# A nanobody interface with toxin RelE

RelE is the toxin of a bacterial toxin–antitoxin system. The site considered here spans an exposed strand, neighboring helices with both hydrophobic and acidic side chains, and the N-terminal loop.

Target sequence: MSAPDQPYTLTIARSAARALKQNLPEKVAAAVYEFITGVLLENPHRVGKKLSPPLAPAYSARRGTYRVLYLIDEDTRRVQVTAISHRADAYRT

Starting nanobody sequence: EVQLVESGGGLVQPGGSLRLSCAASGFTFSGGYMSWVRQAPGKGLEWIGRIFASGSTNYNPSLKSLVTISRDNSKNTLYLQMNSLRAEDTATYYCARAEIIDYTLQMIWGQGTTVTVSS

Predicted starting complex, target first:
Amino acid sequence: MSAPDQPYTLTIARSAARALKQNLPEKVAAAVYEFITGVLLENPHRVGKKLSPPLAPAYSARRGTYRVLYLIDEDTRRVQVTAISHRADAYRT
Amino acid sequence: EVQLVESGGGLVQPGGSLRLSCAASGFTFSGGYMSWVRQAPGKGLEWIGRIFASGSTNYNPSLKSLVTISRDNSKNTLYLQMNSLRAEDTATYYCARAEIIDYTLQMIWGQGTTVTVSS
Repeated sequence: MSAPDQPYTLTIARSAARALKQNLPEKVAAAVYEFITGVLLENPHRVGKKLSPPLAPAYSARRGTYRVLYLIDEDTRRVQVTAISHRADAYRT
Repeated sequence: EVQLVESGGGLVQPGGSLRLSCAASGFTFSGGYMSWVRQAPGKGLEWIGRIFASGSTNYNPSLKSLVTISRDNSKNTLYLQMNSLRAEDTATYYCARAEIIDYTLQMIWGQGTTVTVSS
């Protein structure tokens, strides 16, 4: 038997990869990594909200102090993470 | 260096049980889902199931009653519990882990551990 459920595949924009590897605090980077390799790929339509123009058709998922922007390509079942942003209100200063 | 090493394979009699282990090392984050896949001699790959860092699991429906996947994040170890083994469960069992490499999610595979179910 070889017809398993497949999660979405993932690509990540260079700027988002840089944020993940360099710019985010270590705990935030770990949380983002777990999110984008986990539940985002299980159910990308449910974990985020489709944005209005001019950002349409992008989605935004807010998880505590960080937000992930992504695109969904249903034809290829691919999620592309385009941006990661972090708000410092819970951790800063 | 990312590495996955399966262990626990061997010869077991029909009706027996076996727990396979997969030791993972070289990962910076605990994220990424992990999977078990098997390949019987002369056959293609058969997906057994996967487990996310949260502990959530998905199983191949035809195998769900026979297997349980778990992970111990403190030991970076993935387990496959198999029960009521039959000769058709003879296969090489691989673990795999999803990782982001070169801006894409890729699967990293172990070398496999062989299970032989025979009288």

All structures here are computed, and every gain, loss or lack of change in binding is likewise an estimate rather than a measurement. Residues are numbered sequentially along each chain, not by an antibody scheme.

At the start, the binder's CDR3 loop pairs with the strand through backbone hydrogen bonds, from Tyr103 to target Ile12 and from Leu105 to target Leu10. CDR1 and CDR2 meet the helices and the N-terminal loop.

## The CDR2 rim

What does Ser56Asn do in CDR2? It is predicted to boost binding, and the variant becomes the best design so far. Serine and asparagine both merely graze target Glu42. The amide reaches farther and offers more hydrogen-bonding options, but the modelled contacts do not explain the gain.

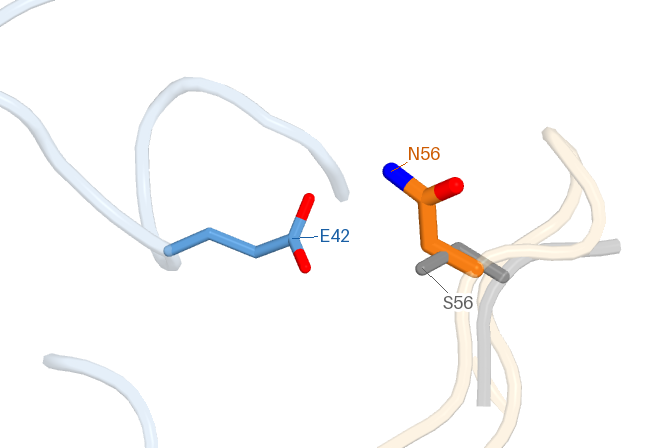
Ser56Asn beside target Glu42, with the old side chain in gray, the new one in orange and target residues in blue. Only one of the repeated predictions is pictured each time, with dashes for its possible hydrogen bonds; the text goes by what most predictions agree on, which may be fewer bonds.

How does the nearby Ser54Thr fare? Predicted binding is about the same, so serine stays. Where serine only brushes target Glu34, threonine hydrogen-bonds to it and rests against target Ala30. Binder Asn56 also gains contact with Glu34, but binder Ile100 loses its packing on target Thr37, so gains and losses may cancel.

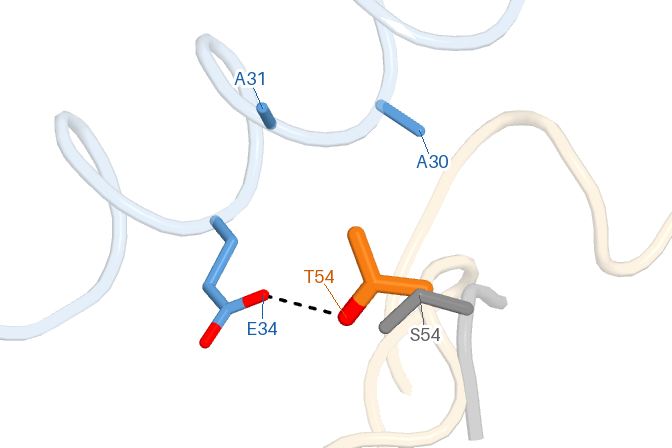
Ser54Thr with target Ala30, Ala31 and Glu34, the old binder overlaid on the new pose.

## CDR3 and its neighboring loops

What follows from Ile100Leu in CDR3? This substitution is predicted to diminish binding sharply. Isoleucine nestles among target Leu10, Ile12, Tyr33, Ile36 and Thr37, with a backbone hydrogen bond to that tyrosine, whereas the leucine variant cannot be placed reliably. Leucine is equally large but branches farther from the backbone, which suggests that this hydrophobic patch selects for shape.

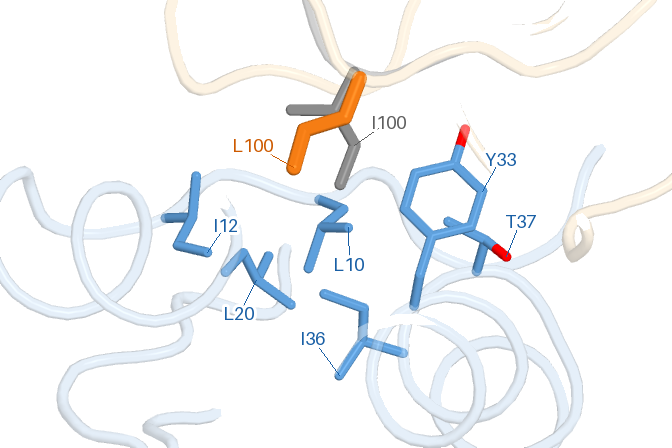
Ile100Leu among target Leu10, Ile12, Leu20, Tyr33, Ile36 and Thr37.

Does Met107Gln, farther along CDR3, make a difference? It is predicted to be tolerated, without a gain, and is not adopted here. Neither methionine nor the more polar glutamine keeps a steady contact with RelE, which may explain the indifference.

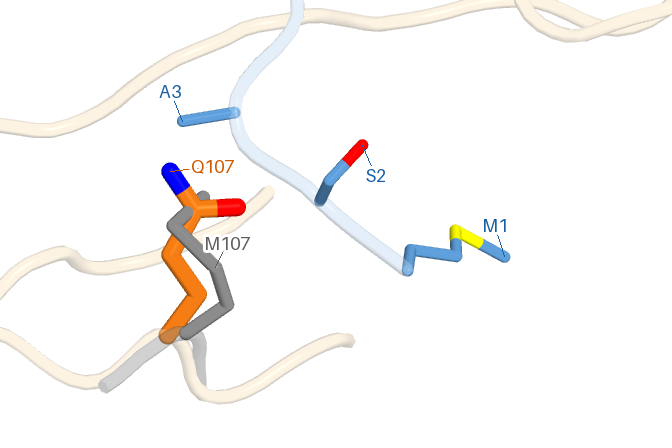
Met107Gln near target Met1, Ser2 and Ala3.

What happens when Tyr33Gln/Arg50Leu/Ile100Met alters all three CDRs? The combination is predicted to be very damaging, and no dependable pose emerges. Beforehand, binder Tyr33 and Arg50 lie against target Pro7, Arg50 hydrogen-bonds to the backbone of target Asp5, and Ile100 occupies the hydrophobic patch. A ring, a charge and a branched side chain disappear together, so no single substitution can be blamed.

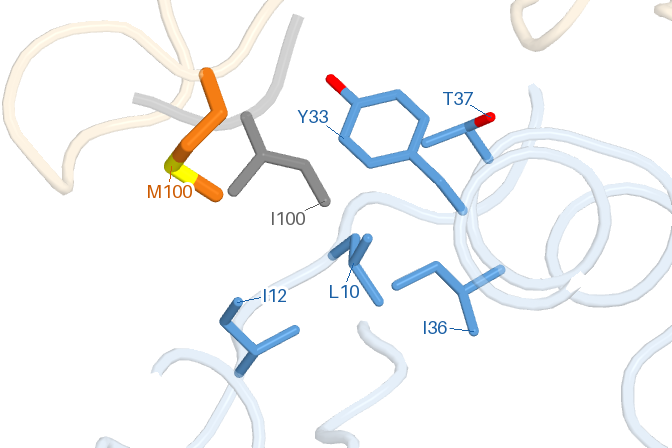
Ile100Met with target Leu10, Ile12, Tyr33, Ile36 and Thr37, the variant overlaid on the earlier pose.

How does the interface respond to Gly31Arg/Arg50His/Tyr103Asn? Predicted binding falls steeply, leaving the binder's placement uncertain. In the best design so far, Gly31 in CDR1 makes a backbone hydrogen bond to target Thr37, while binder Tyr103 lies across target Ile12, Arg14 and Ala17 and hydrogen-bonds to Arg14. Arginine could crowd CDR1, histidine might not reach target Asp5, and asparagine offers less packing surface, but these effects cannot be separated.

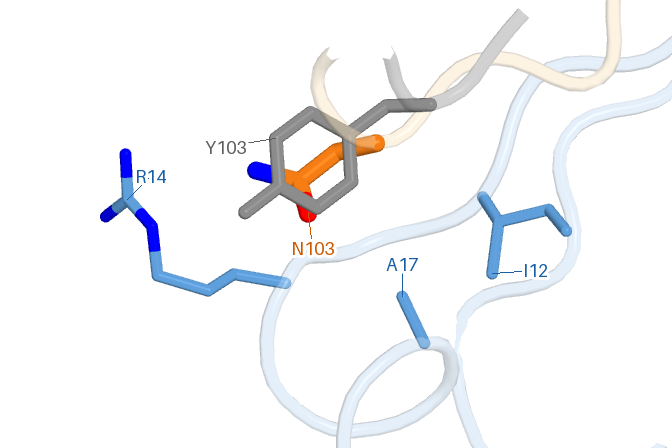
Tyr103Asn beside target Ile12, Arg14 and Ala17.

What about Gly31Asn/Phe52Gln/Ile100Met? This variant is also predicted to diminish binding greatly and has no trustworthy pose. Binder Phe52 in CDR2 originally rests on target Gly38 and Glu42, where the glycine lets a flat ring approach the helix closely. Glutamine may cover that surface poorly, although losing the compact Gly31 or the branched Ile100 from the binder could matter as much.

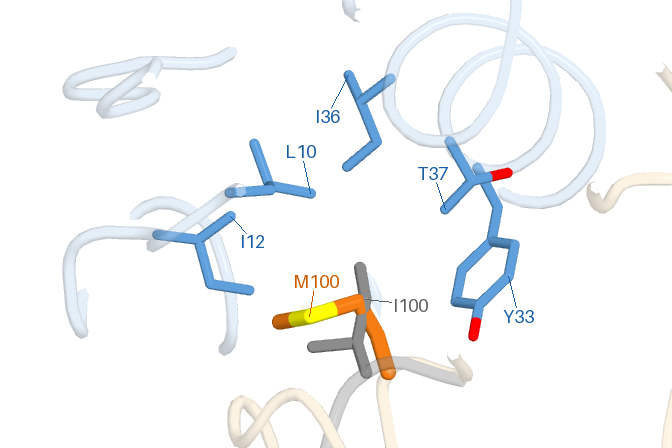
Ile100Met near target Leu10, Ile12, Tyr33, Ile36 and Thr37, with this variant superimposed on the earlier pose.

## CDR1 and the base of CDR2

What is the effect of Tyr33Ala in the binder's CDR1? It is predicted to be severely damaging. The tyrosine leans on target Pro7, a common pairing of aromatic and proline rings, and the alanine variant finds no convincing pose. A methyl group is probably too small to replace that surface or support the surrounding loops.

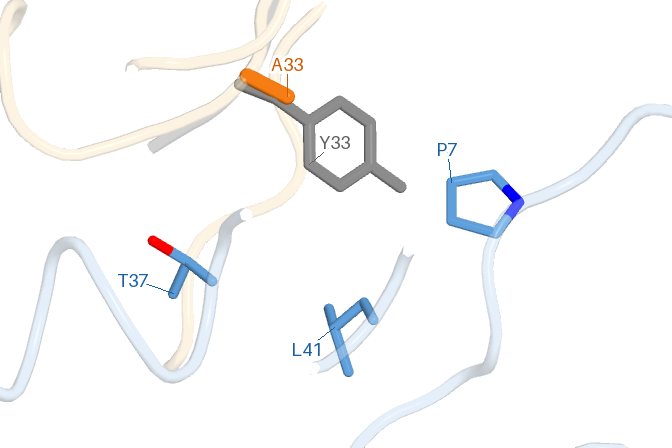
Binder Tyr33Ala with target Pro7, Thr37 and Leu41, the variant overlaid on the earlier pose.

And Gly32Arg, one position earlier? A large loss of binding is predicted. Glycine only skims target Tyr33 and Thr37, and the arginine variant's contacts cannot be assigned with confidence. A long, charged side chain may not fit here, or the loop may need glycine's backbone freedom. Light contact does not necessarily mean spare room.

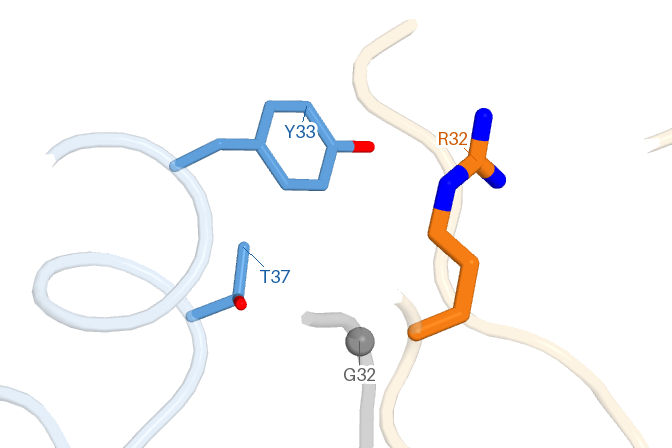
Gly32Arg beside target Tyr33 and Thr37.

What does Arg50Gln do at the base of CDR2? It is predicted to diminish binding strongly. Arginine reaches the backbone of target Asp5 and lies along target Pro7, while glutamine yields no reliable arrangement. Glutamine can also donate hydrogen bonds, so arginine's length or positive charge may be what counts on this partly acidic surface.

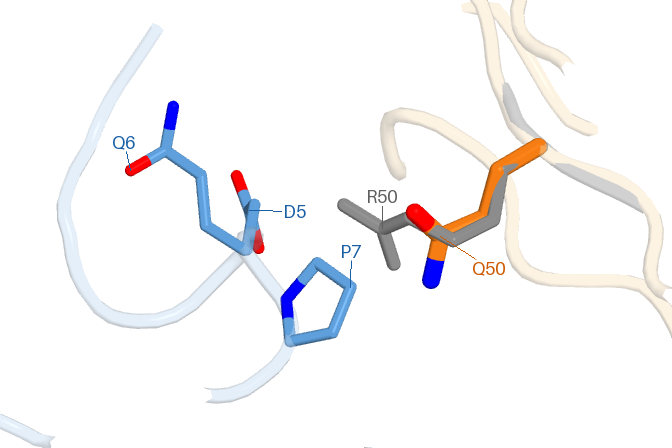
Arg50Gln with target Asp5, Gln6 and Pro7, the variant superimposed on the earlier pose.

How does Phe29Ile fare in CDR1? The substitution is predicted to be highly damaging. Phenylalanine covers Ala29, Ala30 and Tyr33 on a target helix, and with isoleucine the pose becomes uncertain. Hydrophobicity is retained, so the trouble may lie in exchanging a flat ring for a side chain that branches next to the backbone.

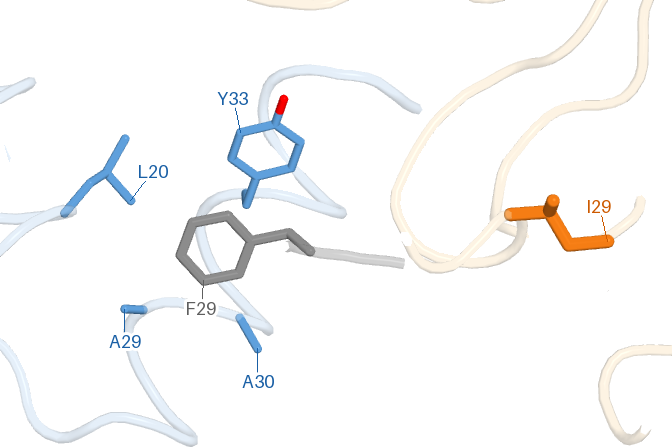
Phe29Ile with target Leu20, Ala29, Ala30 and Tyr33, the variant overlaid on the earlier pose.

What does the smaller replacement Phe29Val give? Again, predicted binding drops far below that of the best design so far, which still carries only Ser56Asn. No pose is dependable. Valine branches as isoleucine does, and may likewise fail to replace the ring against the helix while the rest of the binder stays unchanged.

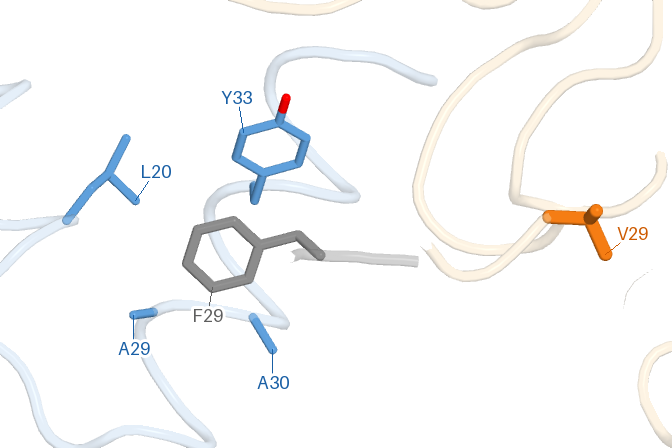
Phe29Val with target Leu20, Ala29, Ala30 and Tyr33, the variant placed on the earlier pose.

## The loops across the helices and strand

What comes of Phe29Ser/Ala98Gly/Met107Gln, spanning CDR1 and CDR3? Together these substitutions are predicted to be advantageous, and all three are carried forward. Ser29 gives up the ring's packing and only brushes target Tyr33. Binder position 98 has no steady target contact before or after, and Gln107 just reaches target Ala3.

These sparse contacts do not explain the gain. In the resulting model, however, binder Arg50 forms a salt bridge with target Glu42, and binder Ser54 and Asn56 hydrogen-bond to target Glu34. Smaller residues at 29 and 98 may let the loops settle differently, but neither is tested alone, and Met107Gln by itself appears neutral.

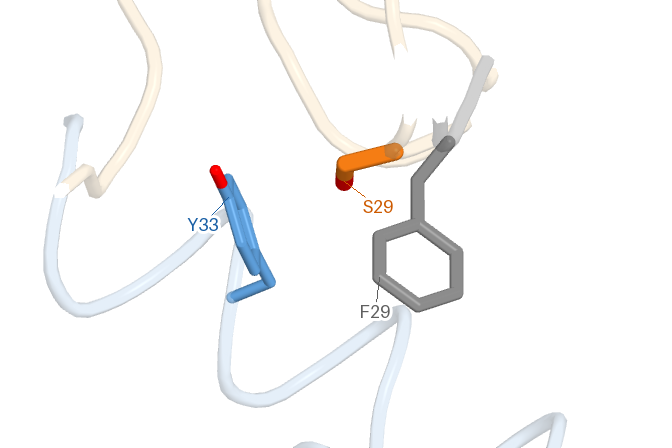
Phe29Ser beside target Tyr33, the old binder overlaid on the new pose.

How does Arg50Tyr/Phe52Tyr/Asn56Thr in CDR2 compare? It is predicted to diminish binding and is set aside. Tyr50 trades the Glu42 salt bridge for packing along target Asp5, Gln6 and Pro7 and a hydrogen bond to the Asp5 backbone. The ring at binder position 52 moves from target Glu34 and Gly38 to Glu42, and the hydrogen bond from position 56 also switches from Glu34 to Glu42.

The pose shifts: binder Thr28 and Ser29 gain helix contacts, while binder Tyr33 loses its hold on target Gln6 and Thr37, and framework Leu45 leaves target Met1. The new contacts apparently do not repay what is lost.

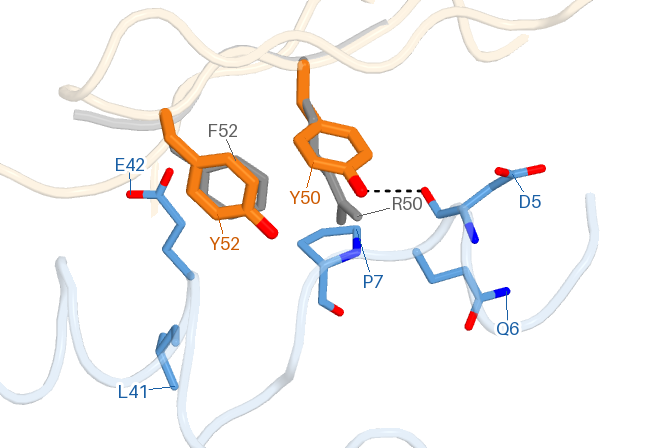
Arg50Tyr/Phe52Tyr with target Asp5, Gln6, Pro7, Leu41 and Glu42, the old binder superimposed on the new pose.

What does Tyr103Trp do in CDR3? It is predicted to be very damaging. Tryptophan keeps tyrosine's backbone pairing with target Ile12 and its packing against target Ile12, Arg14 and Ala17, but binder Ile100 loses contact with Ile12. The larger ring may disturb its neighbor's fit, though so small a change in contacts hardly accounts for so large an effect.

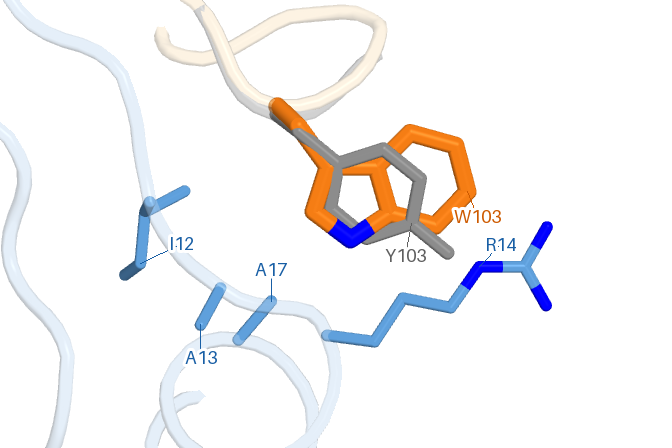
Tyr103Trp against target Ile12, Ala13, Arg14 and Ala17.

Where does Ser29Ile/Gly98Ala/Gln107Asp lead? Binding is predicted to diminish greatly, and the pose is unresolved. The outgoing residues touch RelE lightly at most, so loop shape or the added negative charge may matter more than lost contacts. Apart from position 107, this is the earlier Phe29Ile variant, which also fares badly, so aspartate need not be the cause.

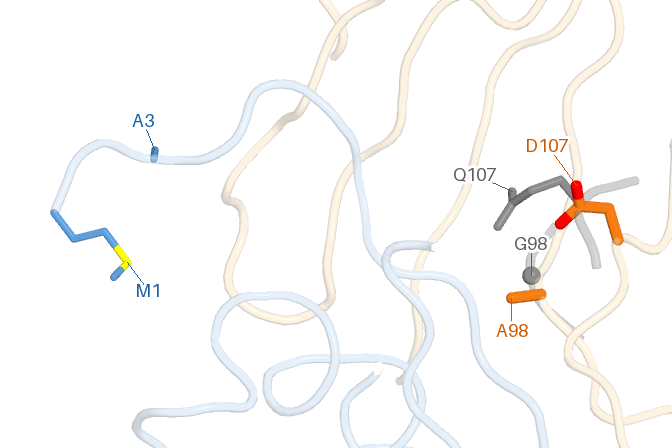
Gly98Ala/Gln107Asp with target Met1 and Ala3.

## CDR2 beside the acidic helix

What does Ser54Thr do in the current setting? This time it is predicted to boost binding, and it joins the best design so far. Threonine keeps serine's hydrogen bond to target Glu34 and adds packing against target Ala30 and Glu34, although binder Tyr33 loses a hydrogen bond to target Gln6. The extra methyl group plausibly improves the fit, now without costing Ile100 its contact with target Thr37. A substitution's value can depend on its surroundings.

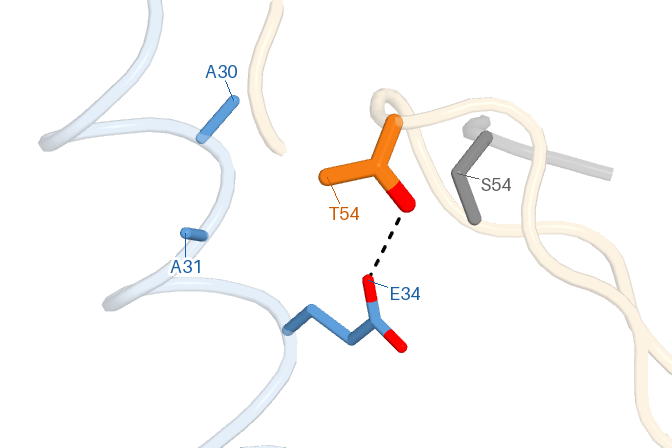
Ser54Thr beside target Ala30, Ala31 and Glu34.

How does Thr57Ile, also in CDR2, turn out? It is predicted to be tolerated but brings no benefit, so threonine stays. Neither side chain touches RelE consistently. Framework Trp47 and Trp109 lose contact with target Ala3 and Met1 respectively, suggesting that those particular contacts contribute little.

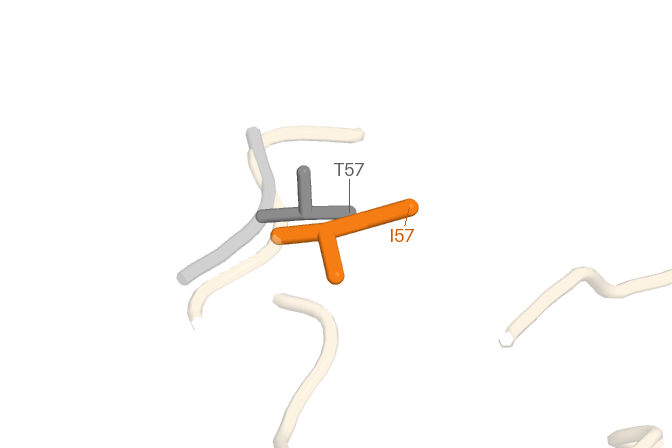
Thr57Ile, with no target residue close enough to be drawn.

## The whole interface

The best design overall carries Phe29Ser/Ser54Thr/Ser56Asn/Ala98Gly/Met107Gln. It is predicted to bind far better than the starting nanobody, and its interface is modelled with confidence.

Final sequence: EVQLVESGGGLVQPGGSLRLSCAASGFTSSGGYMSWVRQAPGKGLEWIGRIFATGNTNYNPSLKSLVTISRDNSKNTLYLQMNSLRAEDTATYYCARGEIIDYTLQQIWGQGTTVTVSS

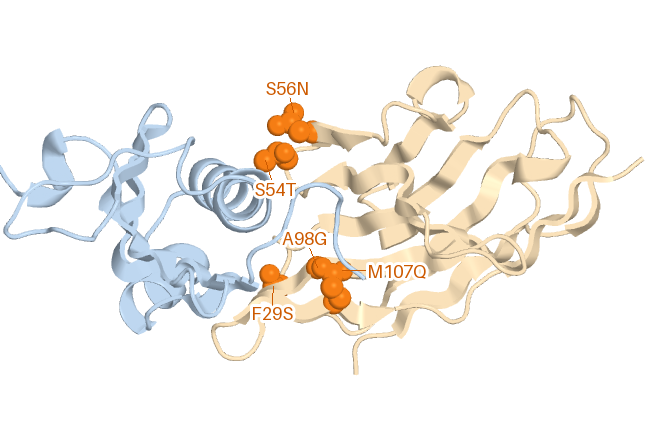
The final complex, with RelE in pale blue, the binder in pale orange and side chains that differ from the start as orange spheres.

Along RelE's strand, the predictions favor a CDR3 that pairs backbone to backbone through Tyr103 and Leu105, with isoleucine at 100 fitted into the hydrophobic patch. Against the acidic helix, they favor a positively charged Arg50 for target Glu42, the ring of Phe52 over target Gly38, and compact hydrogen-bond donors, Thr54 and Asn56, around target Glu34. In the binder's CDR1, they favor keeping Gly32 small and Tyr33 aromatic, while Ser29 is supported only in company with Gly98 and Gln107.

The predictions argue against leucine at binder position 100, tryptophan at 103, arginine at 32, alanine at 33, isoleucine or valine at 29, and giving up Arg50. Several of these look conservative, which suggests that this site needs the right shape as well as the right chemistry.